The target is a DUF86 domain-containing protein from Methanobacterium.

Target sequence: MTSNIFLDHILQSIDLIEDYTKDITKEEFLSTGFIHEPVIRRVKIIGESVKNMPCDFKDKYPEIPWETIANVRDVLESGDCDLDVVWETVKDEIPVLKTEILKINEVKITY

Starting nanobody, numbered sequentially like the target: DVQLVESGGGLVQPGGSLRLSCAASESLENVSPIAWYRQGPGEQRELVAVIFHGGPTTYADSVKGRFTISRDNAKNMVYLLMSNLRPEDTAVYYCNRIKKEPWGQGTQVTVSS

Co-folded model of the target and the binder:
Amino acid sequence: MTSNIFLDHILQSIDLIEDYTKDITKEEFLSTGFIHEPVIRRVKIIGESVKNMPCDFKDKYPEIPWETIANVRDVLESGDCDLDVVWETVKDEIPVLKTEILKINEVKITY
Amino acid sequence: DVQLVESGGGLVQPGGSLRLSCAASESLENVSPIAWYRQGPGEQRELVAVIFHGGPTTYADSVKGRFTISRDNAKNMVYLLMSNLRPEDTAVYYCNRIKKEPWGQGTQVTVSS
């Protein structure tokens, strides 16, 4: 638990995404709404948390891909939910986001 | 390969309850997800409920409020508590790690007056 509630929401949602997608293949993810629907919800929450995070905080950590994650949420909100994009976000973007957030000293102490 | 064995099925009257059990051959401590499916006569297998390692659950709309999936990692067991059973719940019930071969033999649930 950190002093930044948006970071807490991001980390909680990452933990859930990891749990939801553990031990499954892409084909299982694409074909199983019971899995991909809650994952989509968590990706949207992560993007919303990034959008609501104070800019002065984000400016302190330019190595964190804030804009990439926020843009994924916007694509998912715009209509066509492309499950391949969701899967790529889970496999390629979420781990990078987690790795960089864990370098923040407050997060390292509490996580 | 984790092997999953279903049990607990039977004949029950409409409105009745049953608890199905899914016994795992290996520890479930790091296994997610685990699901119950069912297959009625001449139908395709359909997903009924899912439980994830961290505790979250999801249900098919047709069973929400009536079925409860749970897990007991200490006993390597997953359960499906079915209440207020209806004739349309009649099926062979399977537990699985999401479409992973091989499927078990399943356990027959028959809801009939």

Every structure and binding outcome here is a computed prediction, with no experimental measurement behind it.

The binder's F52, in CDR2, packs against the target's D19, Y20 and I35. Should the F52Y mutant bind worse than the starting design? Yes, it is predicted to bind worse, and it has no reliable pose. Tyrosine adds only a hydroxyl, so the site may lack room or a partner for that polar group. The starting design remains the current lead.

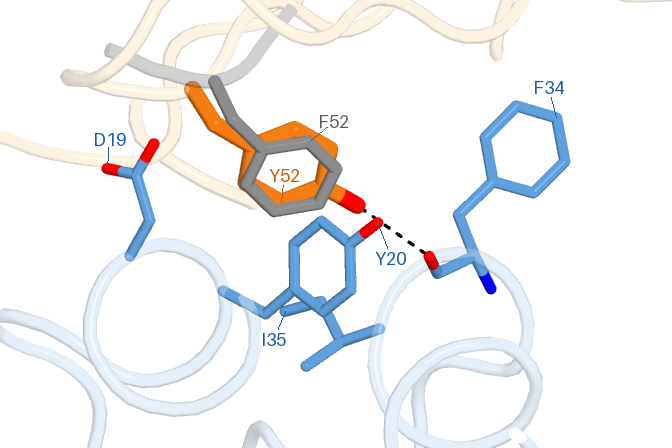
F52Y beside target D19, Y20, F34 and I35, with the old side chain gray, the new one orange and target residues blue. Here and below, any dashes link polar atoms that lie close in one sampled model; the text counts only contacts that most of the models share.

In CDR1, N30 hydrogen-bonds through its backbone to the target's K22. Is binding lost with N30D? No, predicted binding improves, and this mutant becomes the current lead. D30 keeps the backbone bond, and the binder's K100 now also packs against target E28. A negative charge near the target's lysine may help, although no salt bridge appears there.

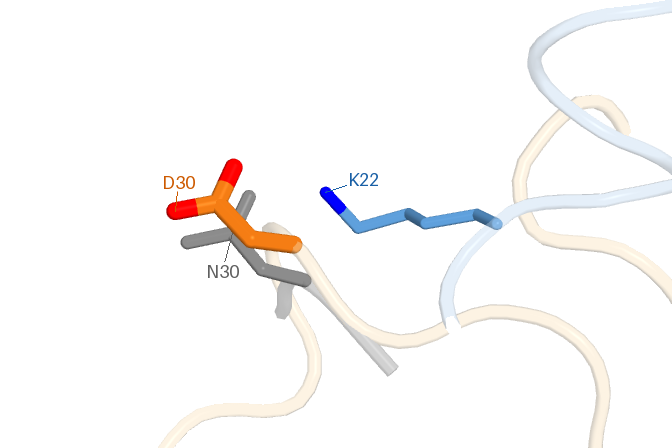
N30D with target K22.

R97 in CDR3 forms a salt bridge with the target's D23. If R97F were made, would binding suffer? Yes, it is expected to, and the swap is dropped. Phenylalanine finds no lasting contact. The binder's S32 and H53 lose their hydrogen bonds to target D19, while H53 gains contact with target K22, and binder T58 and A60 with target F34. Without the charge pair, the binder seems to settle differently.

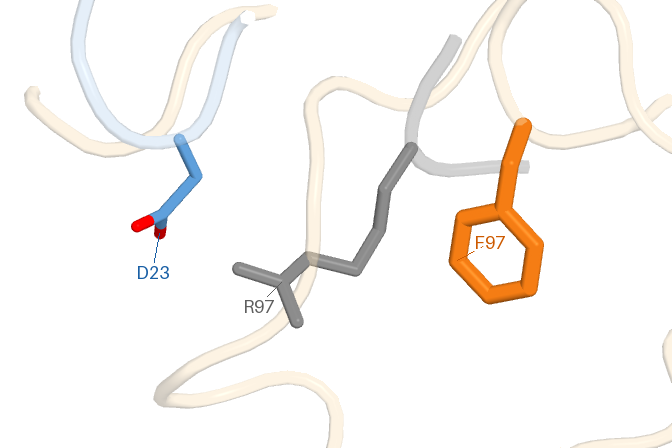
R97F with target D23.

The backbone of G54, in CDR2, hydrogen-bonds to the target's D19. How does G54P alter recognition of the target? Predicted recognition becomes far worse, with no trustworthy pose. Proline has no backbone NH to donate and restricts the shapes a loop can take, so it probably disrupts a turn that glycine suits.

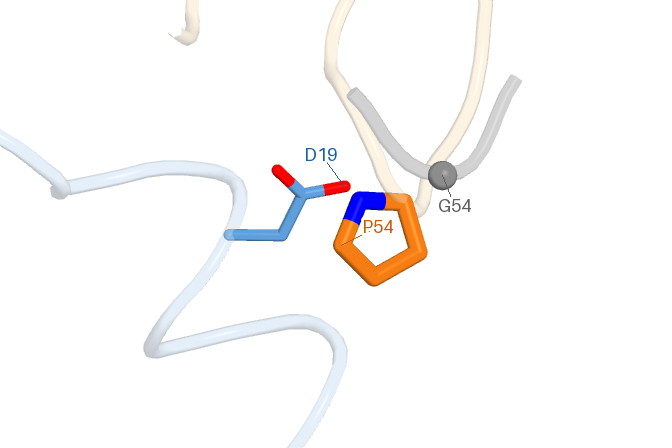
G54P, overlaid on the earlier design's pose, with target D19.

S32 in CDR1 hydrogen-bonds to both the backbone and the side chain of target D19. Would you expect S32R to destabilise the complex? Yes, the modelled complex is far less favorable, and the binder's placement is uncertain. Arginine might seem a good partner for the nearby aspartates, but it is probably too large for a spot so close to the target's backbone.

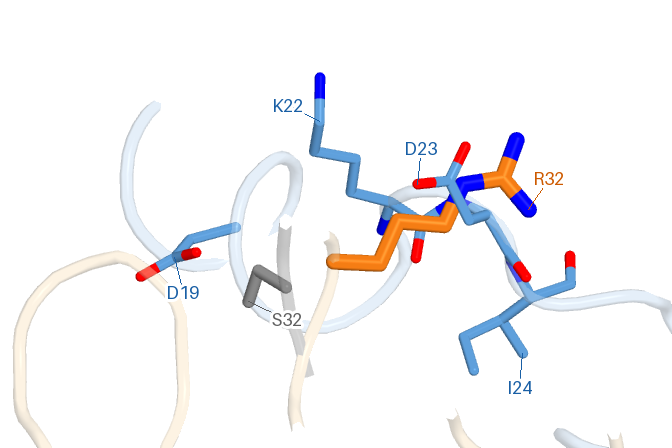
S32R, overlaid on the earlier design's pose, with target D19, K22, D23 and I24.

K100 in CDR3 packs against target E28, forms a salt bridge with it and hydrogen-bonds to the backbone of target D23. Does K100Q affect binding? It seems to, as predicted binding weakens. Glutamine only grazes E28. The binder's S32, H53 and G54 also lose hydrogen bonds to target D19, though its P56 gains contact with target L16. Lysine's charge and reach probably help hold the whole pose.

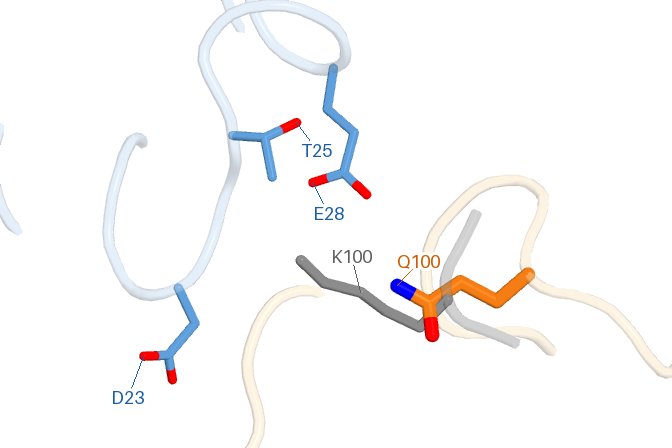
K100Q with target D23, T25 and E28.

With N30D in place, the binder's F52 still rests on target D19, Y20 and I35. Should F52Y bind worse than the current lead on this background? Yes, it is predicted to bind far worse, again without a dependable pose. The change in CDR1 does not appear to make the extra hydroxyl any easier to accommodate.

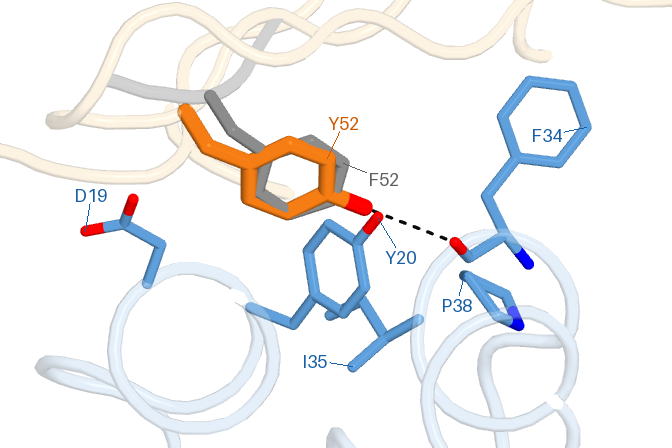
F52Y with target D19, Y20, F34, I35 and P38.

In the current lead, I98 of CDR3 packs against the target's I24. Is binding lost with I98Q? Yes, computed binding declines, and no clear pose emerges. A likely explanation is that a polar amide is a poor substitute for a branched hydrocarbon lying against another isoleucine.

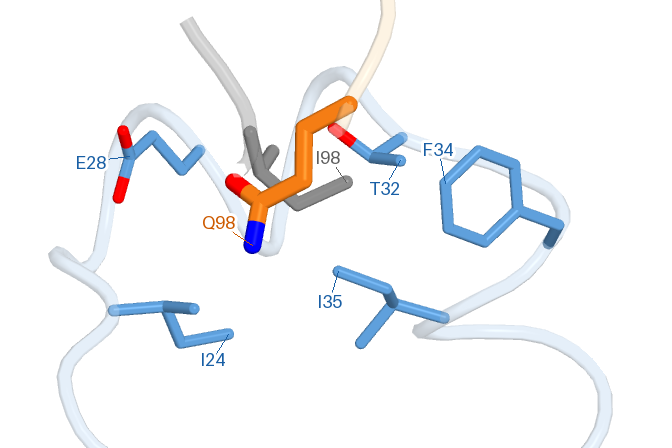
I98Q with target I24, E28, T32, F34 and I35.

P33 in CDR1 also packs against target I24. If P33V were made, would binding suffer? Yes, predicted binding suffers badly, and the mutant cannot be placed with confidence. Valine is nonpolar and similar in size, so hydrophobicity alone seems insufficient. Proline's ring may supply both the contact shape and a backbone restraint that the loop needs.

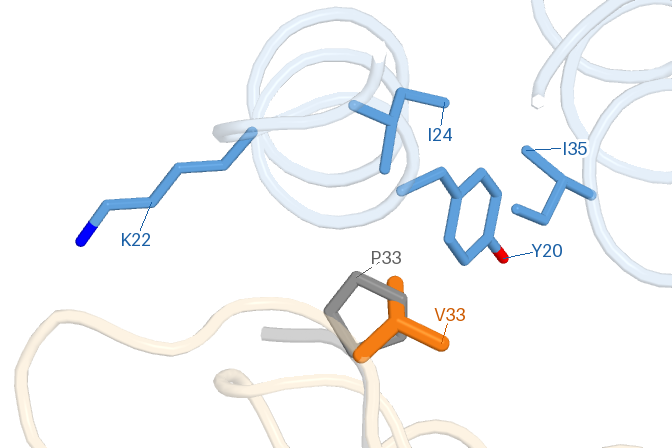
P33V with target Y20, K22, I24 and I35.

T58 in CDR2 lies against the target's F34. How does T58V alter recognition? Predicted recognition improves greatly, and N30D/T58V becomes the current lead. V58 packs against the same ring, with no new partner. Valine keeps threonine's branched shape but has a methyl in place of the hydroxyl, which probably gives the aromatic ring a better nonpolar surface without added bulk.

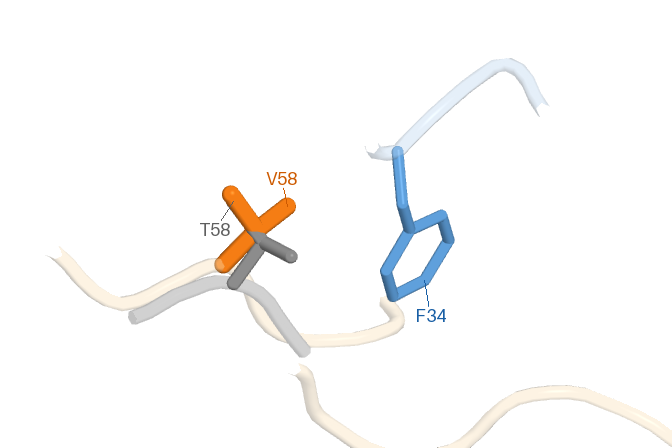
T58V with target F34.

V31 in CDR1 has no persistent contact with the target. Would you expect V31I to destabilise the complex? Yes, the complex is predicted to be far less stable. I31 makes no persistent contact either, and the binder's K100 stops packing against target E28. The contacts do little to explain so large a drop, though the extra carbon may disturb how CDR1 sits on the nanobody.

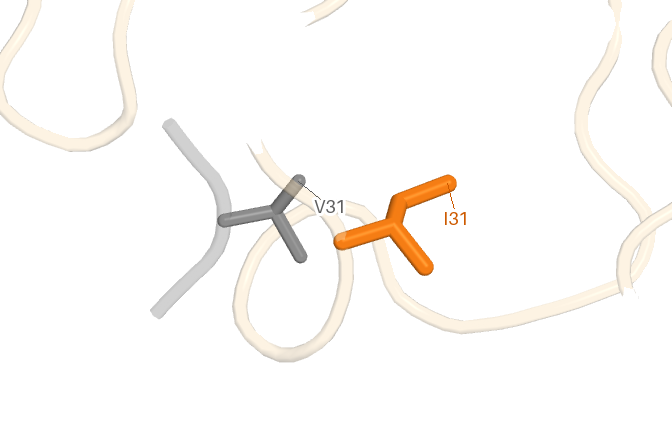
V31I, with no target residue near enough to be drawn.

Y59 in CDR2 only brushes the target's F34. Does Y59R affect binding? It seems to, since the mutant is expected to bind more weakly than the current lead. Arginine brushes F34 just as lightly, so the contacts offer no explanation. Tyrosine may matter more for supporting the binder's own structure.

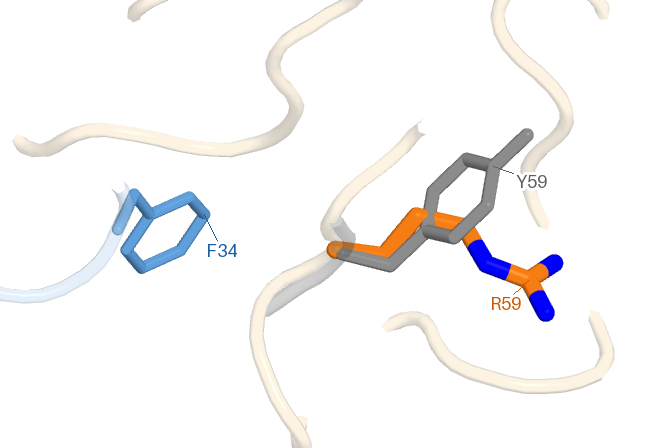
Y59R with target F34.

In the N30D/T58V lead, the binder's P33 packs against both I24 and I35 of the target. Should P33V bind worse here? Yes, the prediction is far worse once more, with no convincing pose. The gain at binder position 58 does not compensate, which supports the idea that proline's particular geometry matters.

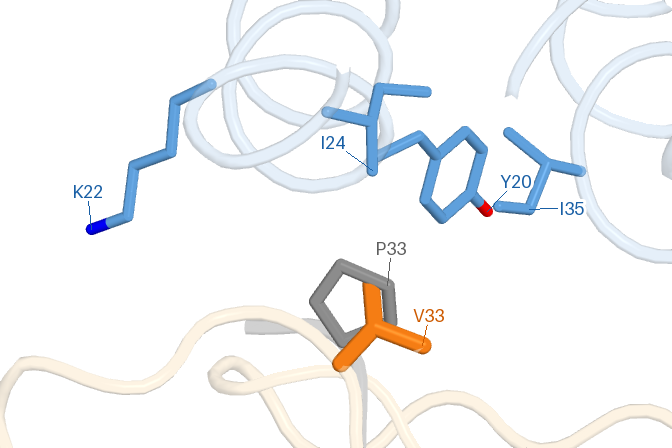
P33V with target Y20, K22, I24 and I35.

The binder's G54 still makes its backbone hydrogen bond to target D19. Is binding lost with G54N? Yes, modelled binding declines. Yet N54 keeps that bond, adds a side-chain hydrogen bond to D19 and packs against it, while the binder's I98 loses contact with target T32. More local contacts need not mean a better design. Together with the proline result, this suggests that the turn works best with glycine's small size and backbone freedom.

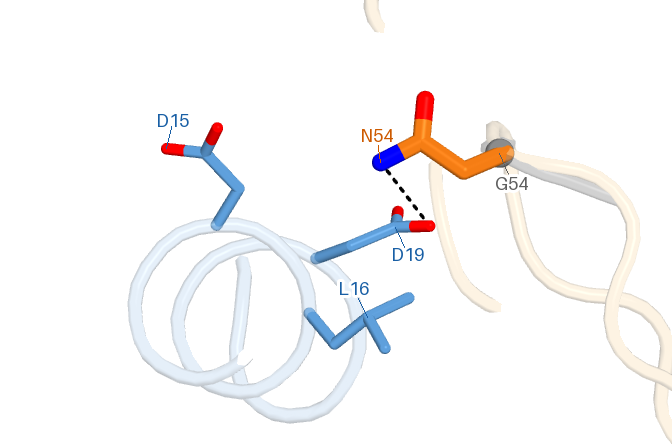
G54N with target D15, L16 and D19.

The binder's V58 packs against target F34. If V58Y were made, would binding suffer? Yes, it is predicted to suffer severely. Y58 still meets F34, and the binder's F52 and I98 now touch that ring too. However, binder P33 leaves target I24, and F52 and H53 lose their contacts with target D19. The large side chain apparently shifts the interface, whereas compact valine fits it.

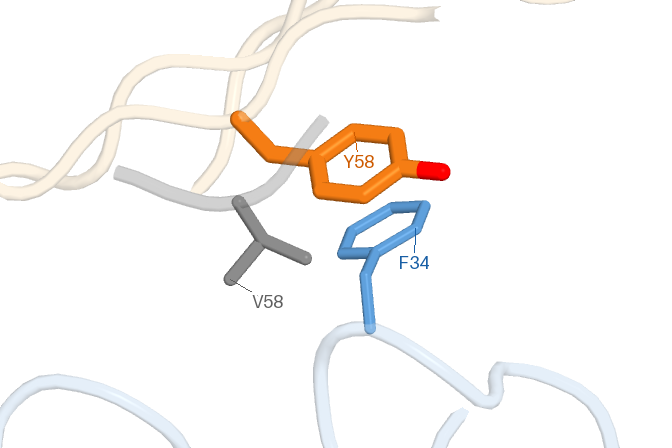
V58Y with target F34.

F52 of the current lead packs against target D19, Y20 and I35. How does F52N alter recognition? Computed recognition worsens sharply, leaving no reliable pose. Asparagine gives up the broad ring surface and puts a polar group in its place. With tyrosine also disfavored, this site seems to want a wholly nonpolar side chain of about phenylalanine's size.

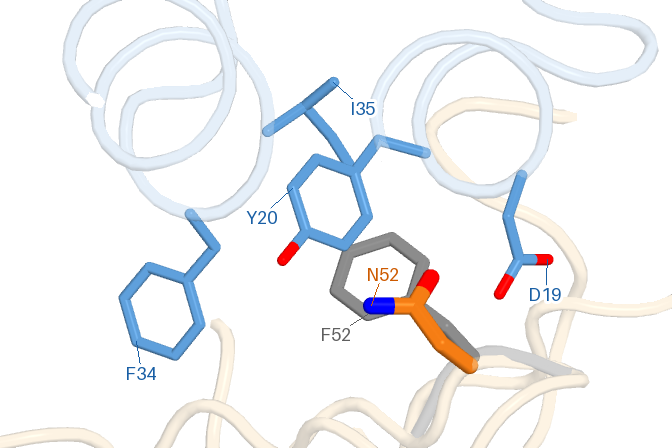
F52N, overlaid on the earlier design's pose, with target D19, Y20, F34 and I35.

By now the binder's D30 makes only glancing contact with target K22 and D23. Would you expect D30L to destabilise the complex? Yes, predicted stability falls steeply. Leucine has no lasting contact, the binder's S32 loses its hydrogen bonds to target D19, and its R97 loses the salt bridge to target D23. Aspartate may help position the loop beside this charged patch in a way that a greasy side chain cannot.

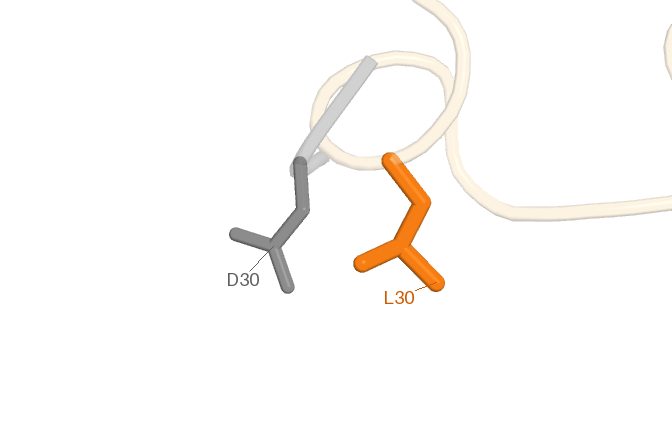
D30L, with the old binder overlaid on the new pose and no target residue near enough to be drawn.

The binder's S32 hydrogen-bonds to the backbone and side chain of target D19 in the current lead. Does S32G affect binding? It seems to: predicted binding improves, and the swap joins N30D and T58V. The bonds to D19 give way to a backbone hydrogen bond from G32 to target D23. Removing the side chain may let CDR1 nestle against the target's loop, which also fits the poor result with bulky arginine.

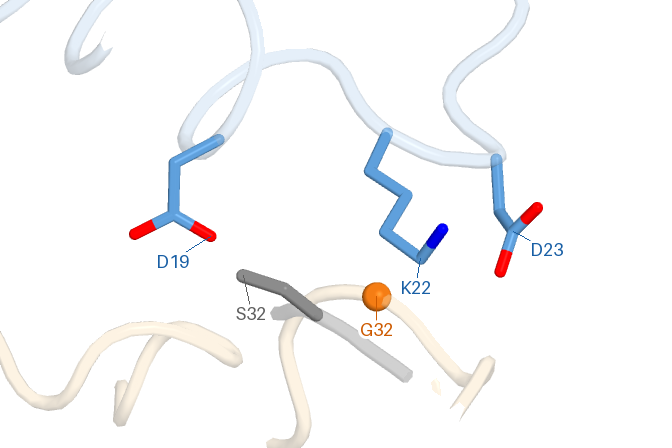
S32G with target D19, K22 and D23.

The binder's R97 still forms its salt bridge with target D23. Should R97E bind worse than the current lead? Yes, it is expected to bind far worse, and the swap is dropped. Glutamate holds no contact and is probably repelled by D23. Binder G32, P33 and H53 lose contacts with target D23, I35 and D19, respectively, although binder K99 gains packing against target S31. As with phenylalanine, removing the positive charge seems to unsettle the wider interface.

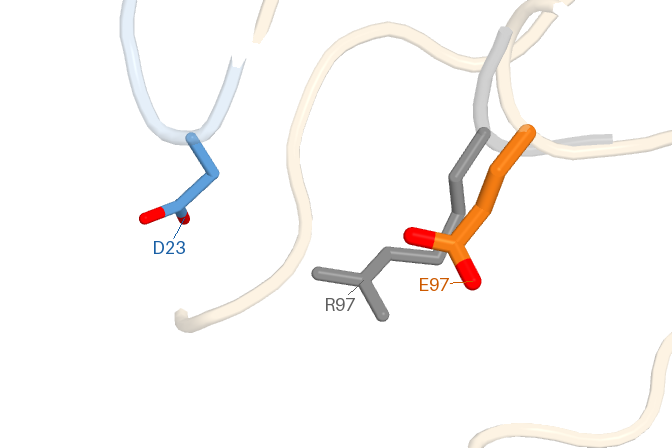
R97E with target D23.

The best design overall is N30D/S32G/T58V, which has a confidently modelled interface and is predicted to bind far better than the starting nanobody.

Final sequence: DVQLVESGGGLVQPGGSLRLSCAASESLEDVGPIAWYRQGPGEQRELVAVIFHGGPTVYADSVKGRFTISRDNAKNMVYLLMSNLRPEDTAVYYCNRIKKEPWGQGTQVTVSS

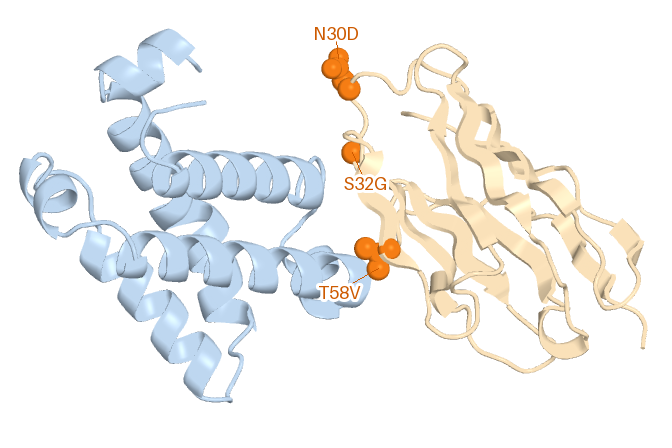
The whole final complex, with the target pale blue, the binder pale orange and the side chains that differ from the start as orange spheres.

What does this target want from a binder? The predictions favor closely fitted nonpolar side chains over its Y20, I24, F34 and I35. On the binder, that means phenylalanine at 52, proline at 33, isoleucine at 98 and compact valine at 58, the source of the largest predicted gain. Binder L47 and V50 also cover target F34, and P56 covers target Y20, though none of these is varied here.

For the target's acidic residues, the predictions favor positive charge, with binder R97 pairing with D23 and K100 with E28. They also favor glycine where the binder's backbone does the bonding: G32 to target D23, and G54, alongside H53, to target D19. At the edges, binder D30, V31 and Y59 are preferred to the alternatives tried, despite having little or no direct contact.

The models argue against polar groups at binder positions 52 and 98, bulk at 31, 32, 54 and 58, replacing P33 with valine, putting leucine at 30, and removing the positive charge at 97 or 100.